A methionine lay at the heart of this site, on a strand and flanked in sequence by arginines. It belonged to the target, a cytochrome P460 domain-containing protein from Steroidobacter, of which the sequence here may be a single domain. All structures and binding effects described below were predicted, and none was measured.

Target sequence: MLLGQSASSEGTPAAAAPTTDRVGFPKDYRTRFKVLGVIVKEQALRVSTVYGNEQAATVTSRDHLPFPEGSIILVEFSDALRDANNQVVRDANGALQRGEVDHIDVMKRGKGFGETYGENRSGEWEFTGYRLDGSYTTPPEKSAQCAACHRTAGPENDFVFRMRAAPARM

The starting design was an 81-residue minibinder: QYYIRSNSDDLLDFLLNNRAPEPSDDDVDRMVSLVSEDVAVYLENEDGDSVRFDLEPGDPDLRDKLRRLYRAVKEGEGFLV

Predicted complex (target, then binder):
């Protein structure tokens, strides 16, 4: 039958991924980690704060790649802060402020990490996503697409995307 | 194409005109002196997204943030997700 085939014939097998969480929930990241930059989407009114732990923070330019083992990079996804009248709040510099956190995406570099991703492997990084209460938005067993996407950043970037104001022309 | 903007004209001018690919310690000292109040620097892309660097006087991480910003400006790239 056309669309009457069993759901199993239409389902996608789970892509290979870690079965354990070797990243770990980054407790107290706002005080333990360094802010590397803030991604601002003015039209969408979204603010994403990029953190790195001490190891990741040693990388201040492309010349310092690859990231050291133990590096953790975290993106905090927040809506822009709004006041009681639902109006966007800006500081004296006109900068959007962070509002409520939706979730955090975390990647960690470790020796031998990423081996279970198979062809989707993006170097020695593993990926998770969490809500602030520690529950998963992306558990390790569902992180294959994170690895596949990060593969496209390439080994020359140690599989970490660089936000470009223009296509790479350096 | 990208745009660089800031509420500090002096810091922006330094970032755009200093030609070295890496900042010297004297360059970093100069940039620290230009952060006399809270400064934001944006590296904006054609789609209206940006990477913002927030710089505060007296921040113990200010020198590292300025080195990262300087390299982002010279490489034409902000930090990524």
């Amino acid at each position: 039958m056309l669309l009457g085939q069993s759901a199993s014939s239409e389902g996608t097998p789970a892509a290979a991924a870690p079965t354990t969480d070797r990243v770990g929930f980054p407790k107290d990241y706002r005080t333990r980690f360094k802010v590397l930059g803030v991604i601002v989407k003015e039209q969408a009114l979204r603010v994403s704060t990029v953190y790195g732990n001490e190891q990741a923070a040693t990388v201040t330019s492309r010349d310092h790649l690859p990231f050291p083992e133990g590096s953790i990079i975290l993106v905090e996804f927040s809506d822009a802060l709004r006041d009681a009248n639902n109006q966007v709040v800006r500081d004296a510099n006109g900068a959007l402020q962070r509002g409520e956190v939706d979730h955090i995406d975390v990647m960690k570099r470790g020796k031998g990490f990423g081996e279970t991703y198979g062809e989707n492997r993006s170097g020695e990084w593993e990926f998770t996503g969490y809500r602030l209460d520690g529950s998963y938005t992306t558990p390790p067993e569902k992180s294959a697409q994170c690895a596949a996407c990060h593969r496209t950043a390439g080994p020359e970037n140690d599989f970490v995307f660089r936000m470009r104001a223009a296509p790479a022309r350096m | 194409q990208y745009y660089i903007r800031s509420n500090s004209d002096d810091l922006l001018d330094f970032l755009l005109n200093n030609r070295a690919p890496e900042p010297s310690d004297d360059d970093v000292d100069r940039m620290v002196s230009l952060v006399s109040e809270d400064v934001a620097v944006y590296l904006e892309n054609e789609d209206g997204d940006s990477v913002r660097f927030d710089l505060e006087p007296g921040d113990p991480d200010l020198r590292d943030k300025l080195r990262r910003l300087y390299r982002a400006v010279k490489e034409g790239e902000g930090f990524l997700v």

In the starting model, binder strand 4 ran alongside that methionine, M163, and its neighbours R162 and R164, while binder strand 3 paired with target V38 and V40. All substitutions were in the binder. Each mutant was built from and compared with the reference, meaning the best design so far.

## Mutant 1: E77->L/L80->F

Binder E77, in strand 4, formed salt bridges with target R62, R162 and R164. Binder L80 lay against target F161, R162 and M163 and shared a backbone hydrogen bond with F161. In this mutant, the predicted interaction with the target was weakened. Both new residues touched only R162. The lost salt bridges and backbone bond probably mattered, though their costs could not be separated.

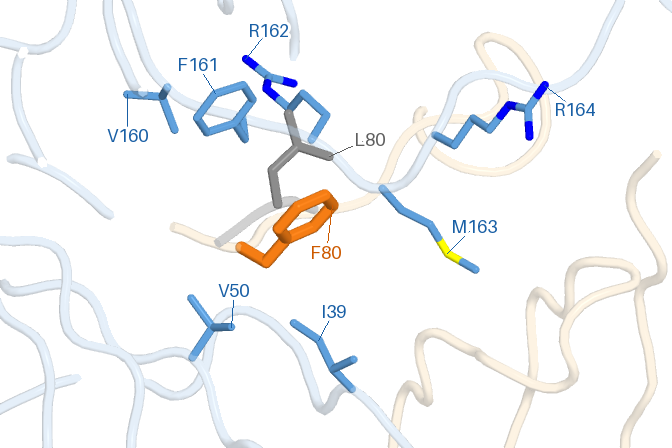
L80->F near target F161, R162 and M163, with the old side chain gray, the new one orange and target residues blue. Each close-up shows one of several predicted models, with close polar atoms joined by dashes; a bond that most other predictions lack is treated as absent in the text.

## Mutant 2: K74->M

Binder K74, in helix 3, had no lasting contact with the target. Set against the reference, the mutant's computed binding was inferior. M74 found no partner either, but binder Y2, R68 and E77 lost contacts with target A165, L36 and R62, respectively. The effect seemed indirect, and its cause was unclear.

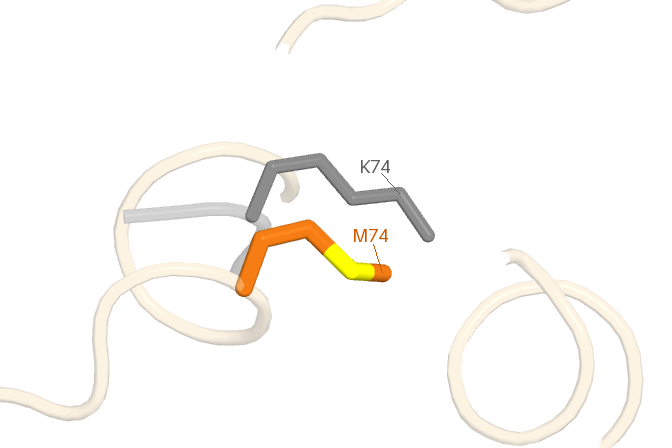
K74->M, with no target residue near enough to draw.

## Mutant 3: G78->A

Binder G78, in strand 4, paired its backbone with target M163. The substitution was predicted to leave the binder better able to bind the target. The pairing remained, binder Y3 gained a backbone bond with target A166, and binder N45 and F79 settled against target M163 and L65, respectively. Alanine restricts the backbone more than glycine and may have steadied the strand. This mutant became the reference.

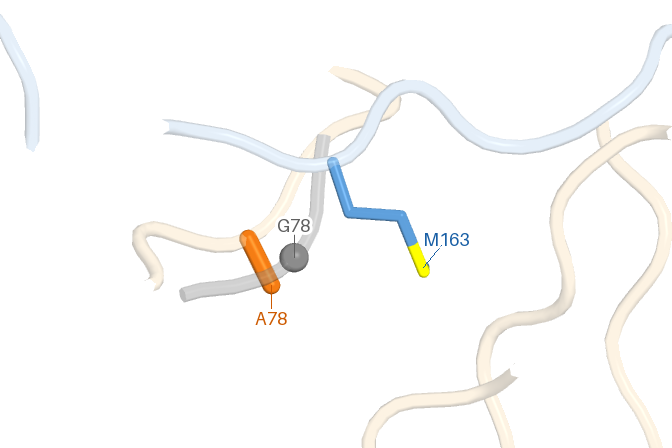
G78->A beside target M163.

## Mutant 4: F53->L/D54->Q

In binder strand 3, F53 only grazed target L36, as D54 did target V38. The modelled interaction was greatly weakened, and the binder could no longer be placed reliably. Such light contacts did not explain the loss; one or both residues may have supported the binder's own fold.

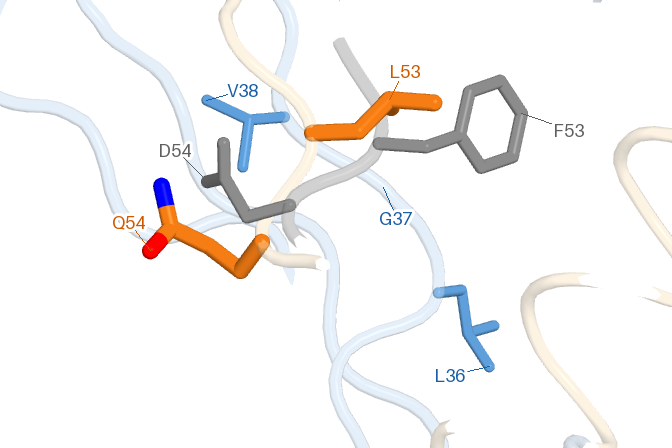
F53->L/D54->Q laid onto the earlier pose, near target L36, G37 and V38.

## Mutant 5: N45->I/R68->H

Binder N45, in strand 2, rested on target M163. Binder R68, in helix 3, lay across target L36 and T60 and hydrogen-bonded to the A57 backbone. Compared with the reference, predicted binding was inferior. I45 touched target M163 and R164, but H68 only brushed L36 and T60, and polar contacts elsewhere disappeared. Histidine probably lacked arginine's reach, although I45 may have shared the blame.

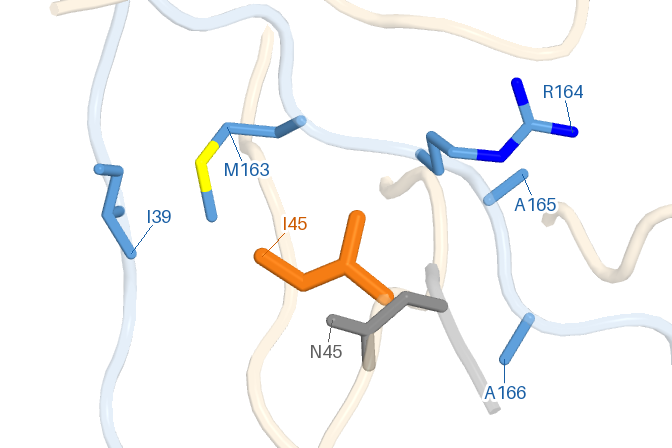
N45->I near target I39, M163 and R164.

## Mutant 6: E77->D

In the reference, binder E77 formed salt bridges with target R62 and R162 and leaned on R162 and R164. The substitution was expected to leave the binder about as able to bind as before. D77 kept all of this except the R62 bridge, suggesting that a shorter acid sufficed. The reference stayed unchanged.

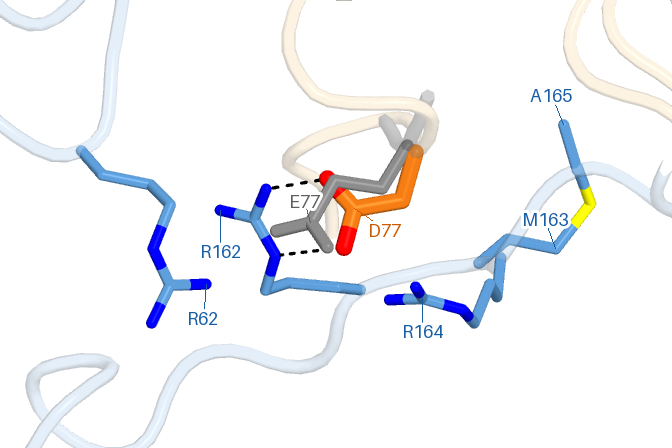
E77->D among target R62, R162 and R164.

## Mutant 7: A78->E/L80->Y

Binder A78 paired with the backbone of target M163, while binder L80 nestled among target I39, F161, R162 and M163. In this mutant, the predicted interaction was much weakened. Both positions kept their backbone bonds, but Y80 lost the leucine's packing, and binder Y3 and E75 lost hydrogen bonds to the target. Tyrosine may have been too bulky, or glutamate ill suited beside the methionine.

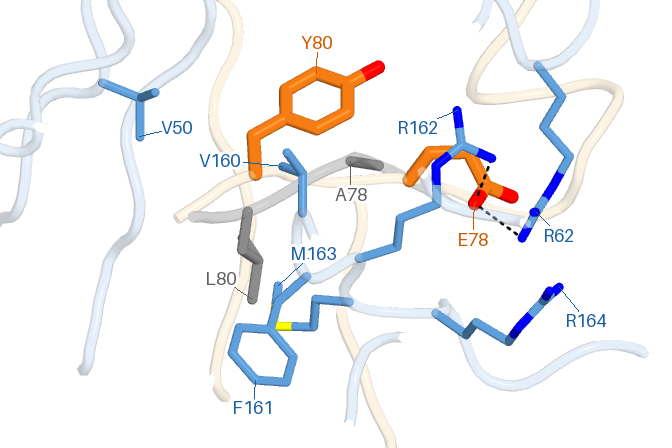
A78->E/L80->Y near target F161, R162 and M163.

## Mutant 8: N45->S

Binder N45 sat against target M163. Set beside the reference, the mutant was essentially indistinguishable in computed binding and was not carried forward. S45 still touched M163, so a smaller polar side chain apparently served as well.

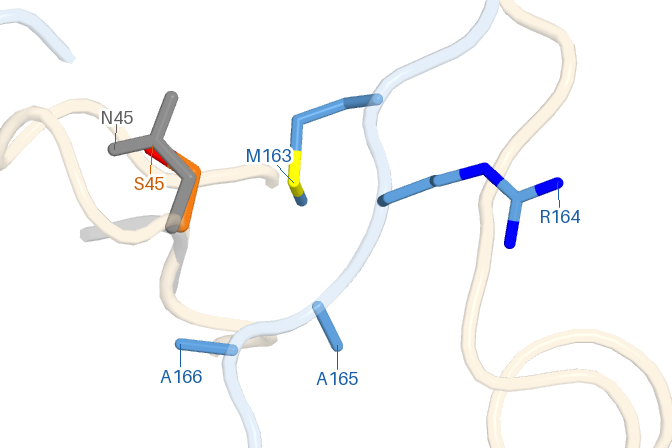
N45->S near target M163, R164 and A165.

## Mutant 9: N7->L/L80->Q

Binder loop residue N7 touched and hydrogen-bonded to target N93, and binder L80 occupied the patch around target I39 and M163. The pair was predicted to leave the binder far less able to bind. The binder adopted a different pose, with L7 making no stable contact and Q80 touching target F161 and hydrogen-bonding to R164. Either mismatch could have contributed: a nonpolar group facing an amide, or an amide facing a largely nonpolar patch.

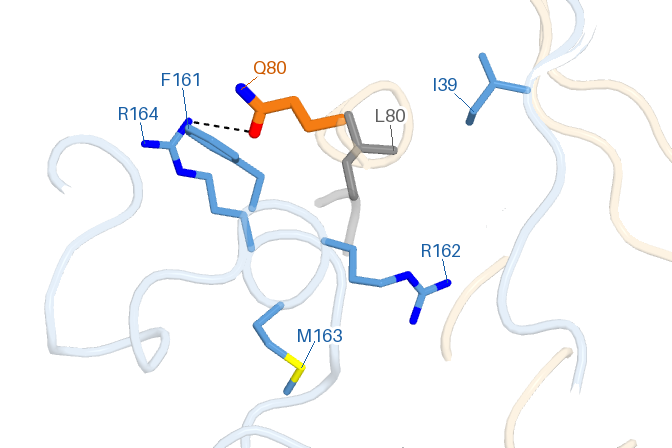
L80->Q near target I39, F161, M163 and R164.

## Mutant 10: E77->L

Binder E77, bridged to target R62 and R162, was now changed to leucine alone. The modelled interaction was weakened. L77 still lay against target R162 and R164 but could form no salt bridge, and binder F79 left target L65. Since aspartate had been tolerated, negative charge seemed to be what mattered.

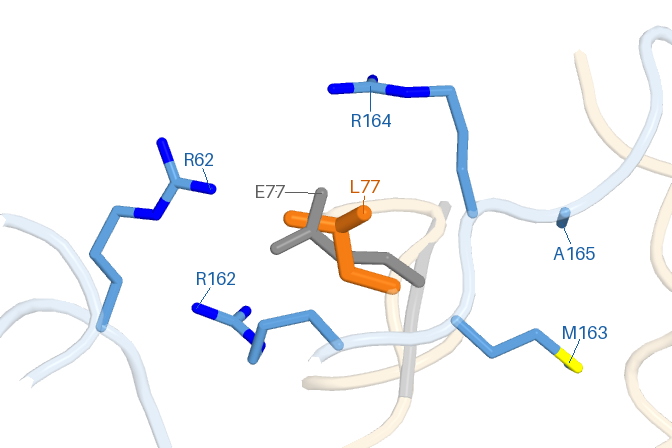
E77->L among target R62, R162 and R164.

## Mutant 11: D64->S/L80->V

Binder D64, in helix 3, had no persistent target contact, whereas L80 touched target I39, F161, R162 and M163. Against the reference, predicted binding was superior. S64 stayed out of contact, and V80 kept the leucine's partners. Binder F79 now reached target V59 and F67, and binder V81 gained a backbone bond with target F161. The compact valine may have let the binder's tail seat more closely, though S64 could also have contributed. This mutant, still carrying A78, became the reference.

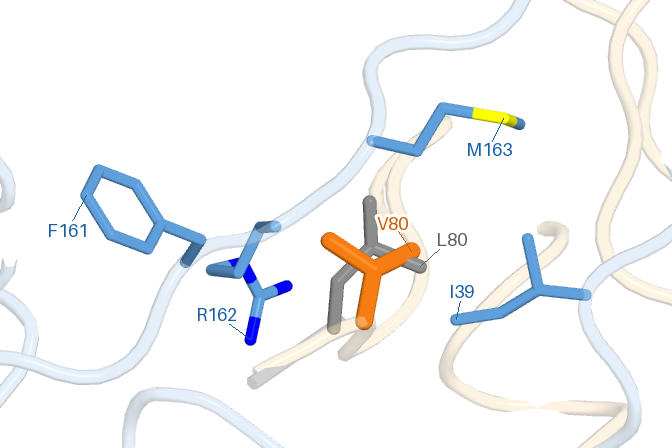
L80->V against target I39, F161, R162 and M163.

## Mutant 12: Y3->L

Binder Y3, in the N-terminal loop, touched target A166 and paired with its backbone. The substitution was expected to leave the binder about equally able to bind. L3 preserved both interactions, suggesting that the aromatic ring was dispensable. The reference kept Y3.

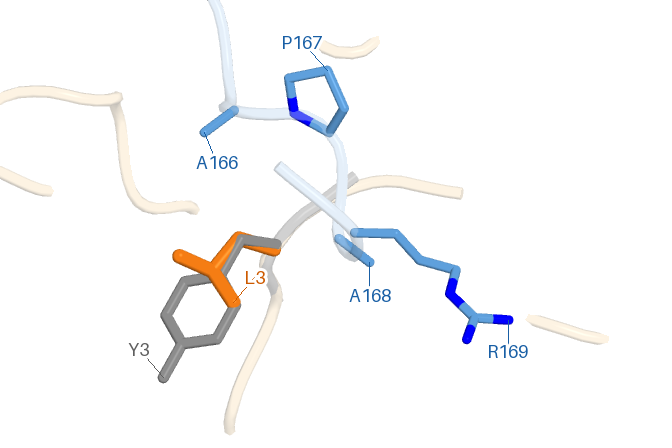
Y3->L beside target A166, P167 and A168.

## Mutant 13: E46->V/S50->M

Binder loop residue E46 rested on target A166, and binder S50, in strand 3, paired with the backbone of target V40. The predicted interaction was sharply weakened. Both contacts survived, and M50 added packing on target V40 and E42. However, binder D38 lost its bond to target N93, binder F79 traded target F67 for S61, and binder E75 approached the like-charged target D63. These distant changes may have outweighed the local gain.

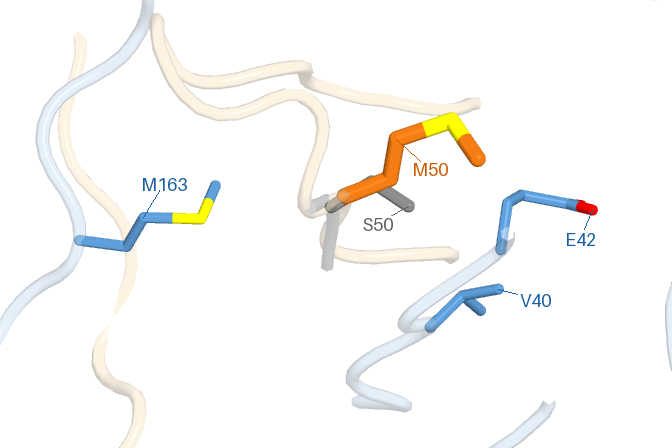
S50->M near target V40, E42 and M163.

## Mutant 14: N45->V

Binder N45 still lay on target M163. Compared with the reference, computed binding was far inferior. V45 left M163 and only skimmed target A165 and A166, the pose shifted, and binder Y3 and N7 lost packing. Polarity may have helped at this position, since serine was tolerated. Yet the similarly branched, nonpolar isoleucine had kept the M163 contact in mutant 5, so the cause remained uncertain.

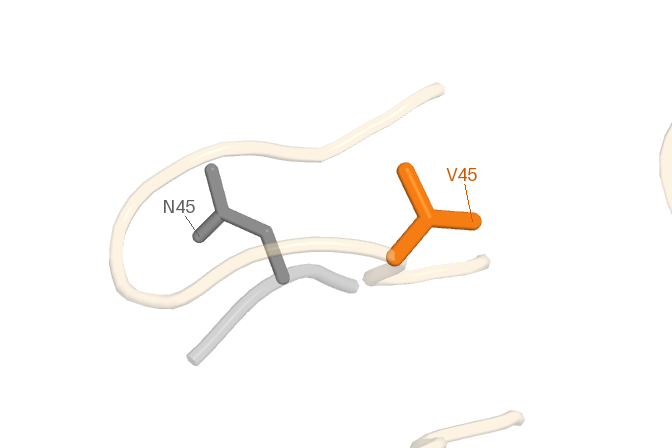
N45->V with the old binder laid onto the new pose and no target residue close enough to draw.

## Mutant 15: N45->D/F53->I

Binder N45 contacted target M163, while binder F53 brushed target L36. The pair was predicted to leave the binder less able to bind. D45 stayed on M163, and I53 lightly touched target L36 and G37. These nearly unchanged contacts offered no clear explanation.

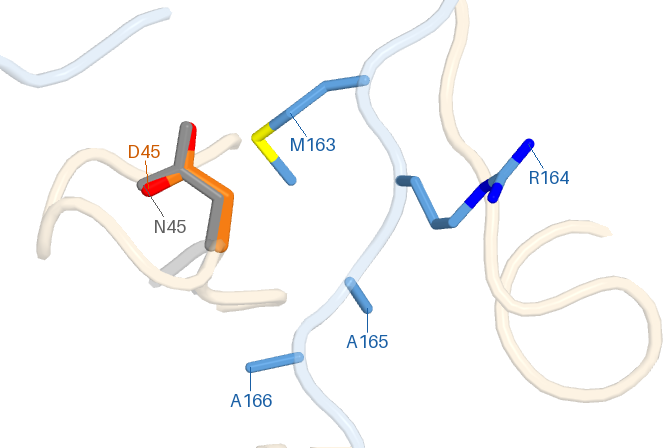
N45->D near target M163, R164 and A165.

## Mutant 16: R68->F/A78->L

Binder R68 lay on target L36 and T60 and hydrogen-bonded to the backbones of A57 and V59, while binder A78 paired with target M163. The modelled interaction was severely weakened, and no dependable pose emerged. Phenylalanine could not supply arginine's hydrogen bonds, and leucine may have crowded the paired strands; either might have been responsible.

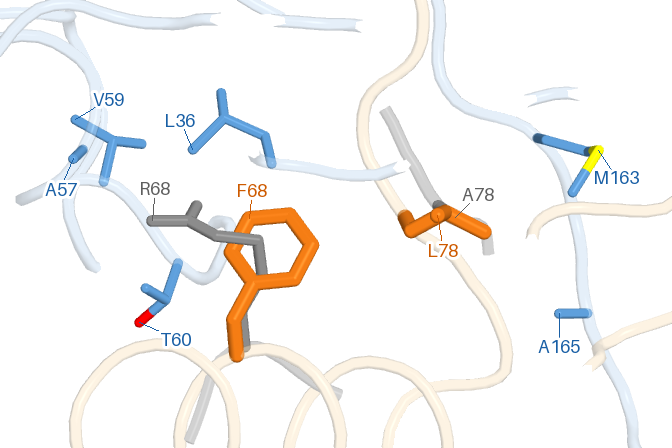
R68->F/A78->L with target L36, A57, V59, T60 and M163.

## Mutant 17: Y3->W/E77->W

Binder Y3 paired with target A166, and binder E77 bridged to target R62, R162 and R164. Set against the reference, predicted binding was markedly inferior. W77 kept the packing without the salt bridges, and W3 only grazed target A165. Binder E44 and E46 also let go of A166, although binder Y2 reached it. Lost charge and lost backbone pairing were both plausible causes.

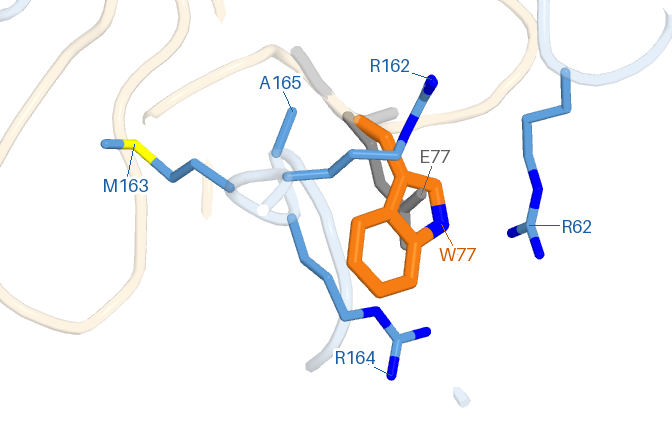
E77->W among target R62, R162 and R164.

## Mutant 18: N45->W/G76->V

Binder N45 touched target M163, and binder G76, in the loop before strand 4, shared a backbone bond with target A165. The pair was expected to leave the binder much less able to bind. In a different pose, W45 met target R169 and V76 had no stable partner. Tryptophan may not have fitted, or the turn may have needed glycine's flexibility.

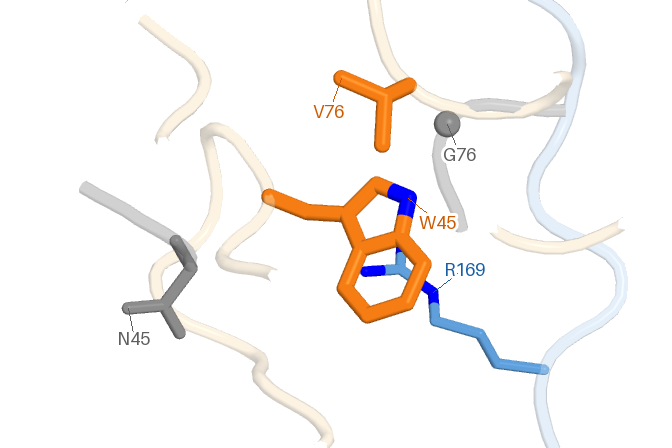
N45->W/G76->V near target R169, with the old binder laid onto the new pose.

## The final design

The best design was mutant 11, which differed from the start by D64->S/G78->A/L80->V. Its predicted binding was far better than the starting design's, and its interface was modelled with confidence.

Final sequence: QYYIRSNSDDLLDFLLNNRAPEPSDDDVDRMVSLVSEDVAVYLENEDGDSVRFDLEPGDPDLRSKLRRLYRAVKEGEAFVV

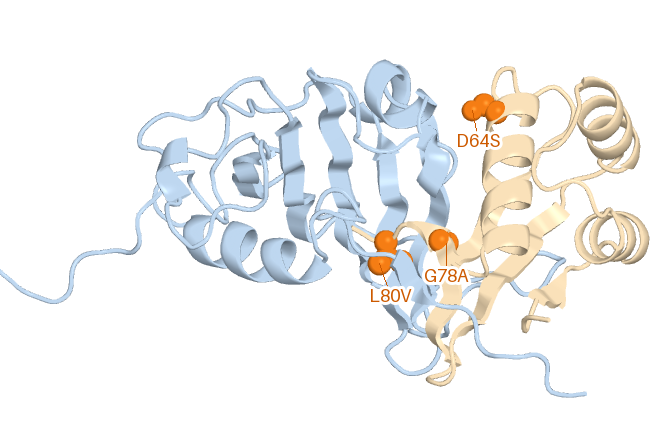
The final complex, with the target pale blue, the binder pale orange and side chains that differ from the start as orange spheres.

## What the target wanted

The predictions favored a binder that paired its backbone with two stretches of the target: binder S50 and R52 with target V40 and V38, and the binder's tail with target F161 to A165. Along that tail, they favored an acid at 77 facing the target's arginines, and alanine over glycine at 78. Binder F79 rested among target V59, L65 and F67. A compact aliphatic residue appeared to suit binder position 80, although it was never changed alone.

Elsewhere in the binder, the best models kept a small, neutral polar residue at 45 against target M163, arginine at 68 reaching the target backbone, glycine at 76 and asparagine at 7. The last three were varied only in double mutants, as were S50, F53 and D54, which also seemed safer left in place. Position 3 accepted tyrosine or leucine.

The predictions disfavored removing the charge at binder position 77, valine at 45 and methionine at 74. They also disfavored the combinations that placed larger residues at 78, or aromatic or polar ones at 80. Overall, they favored modest side chains that preserved backbone pairing and charge complementarity over added bulk.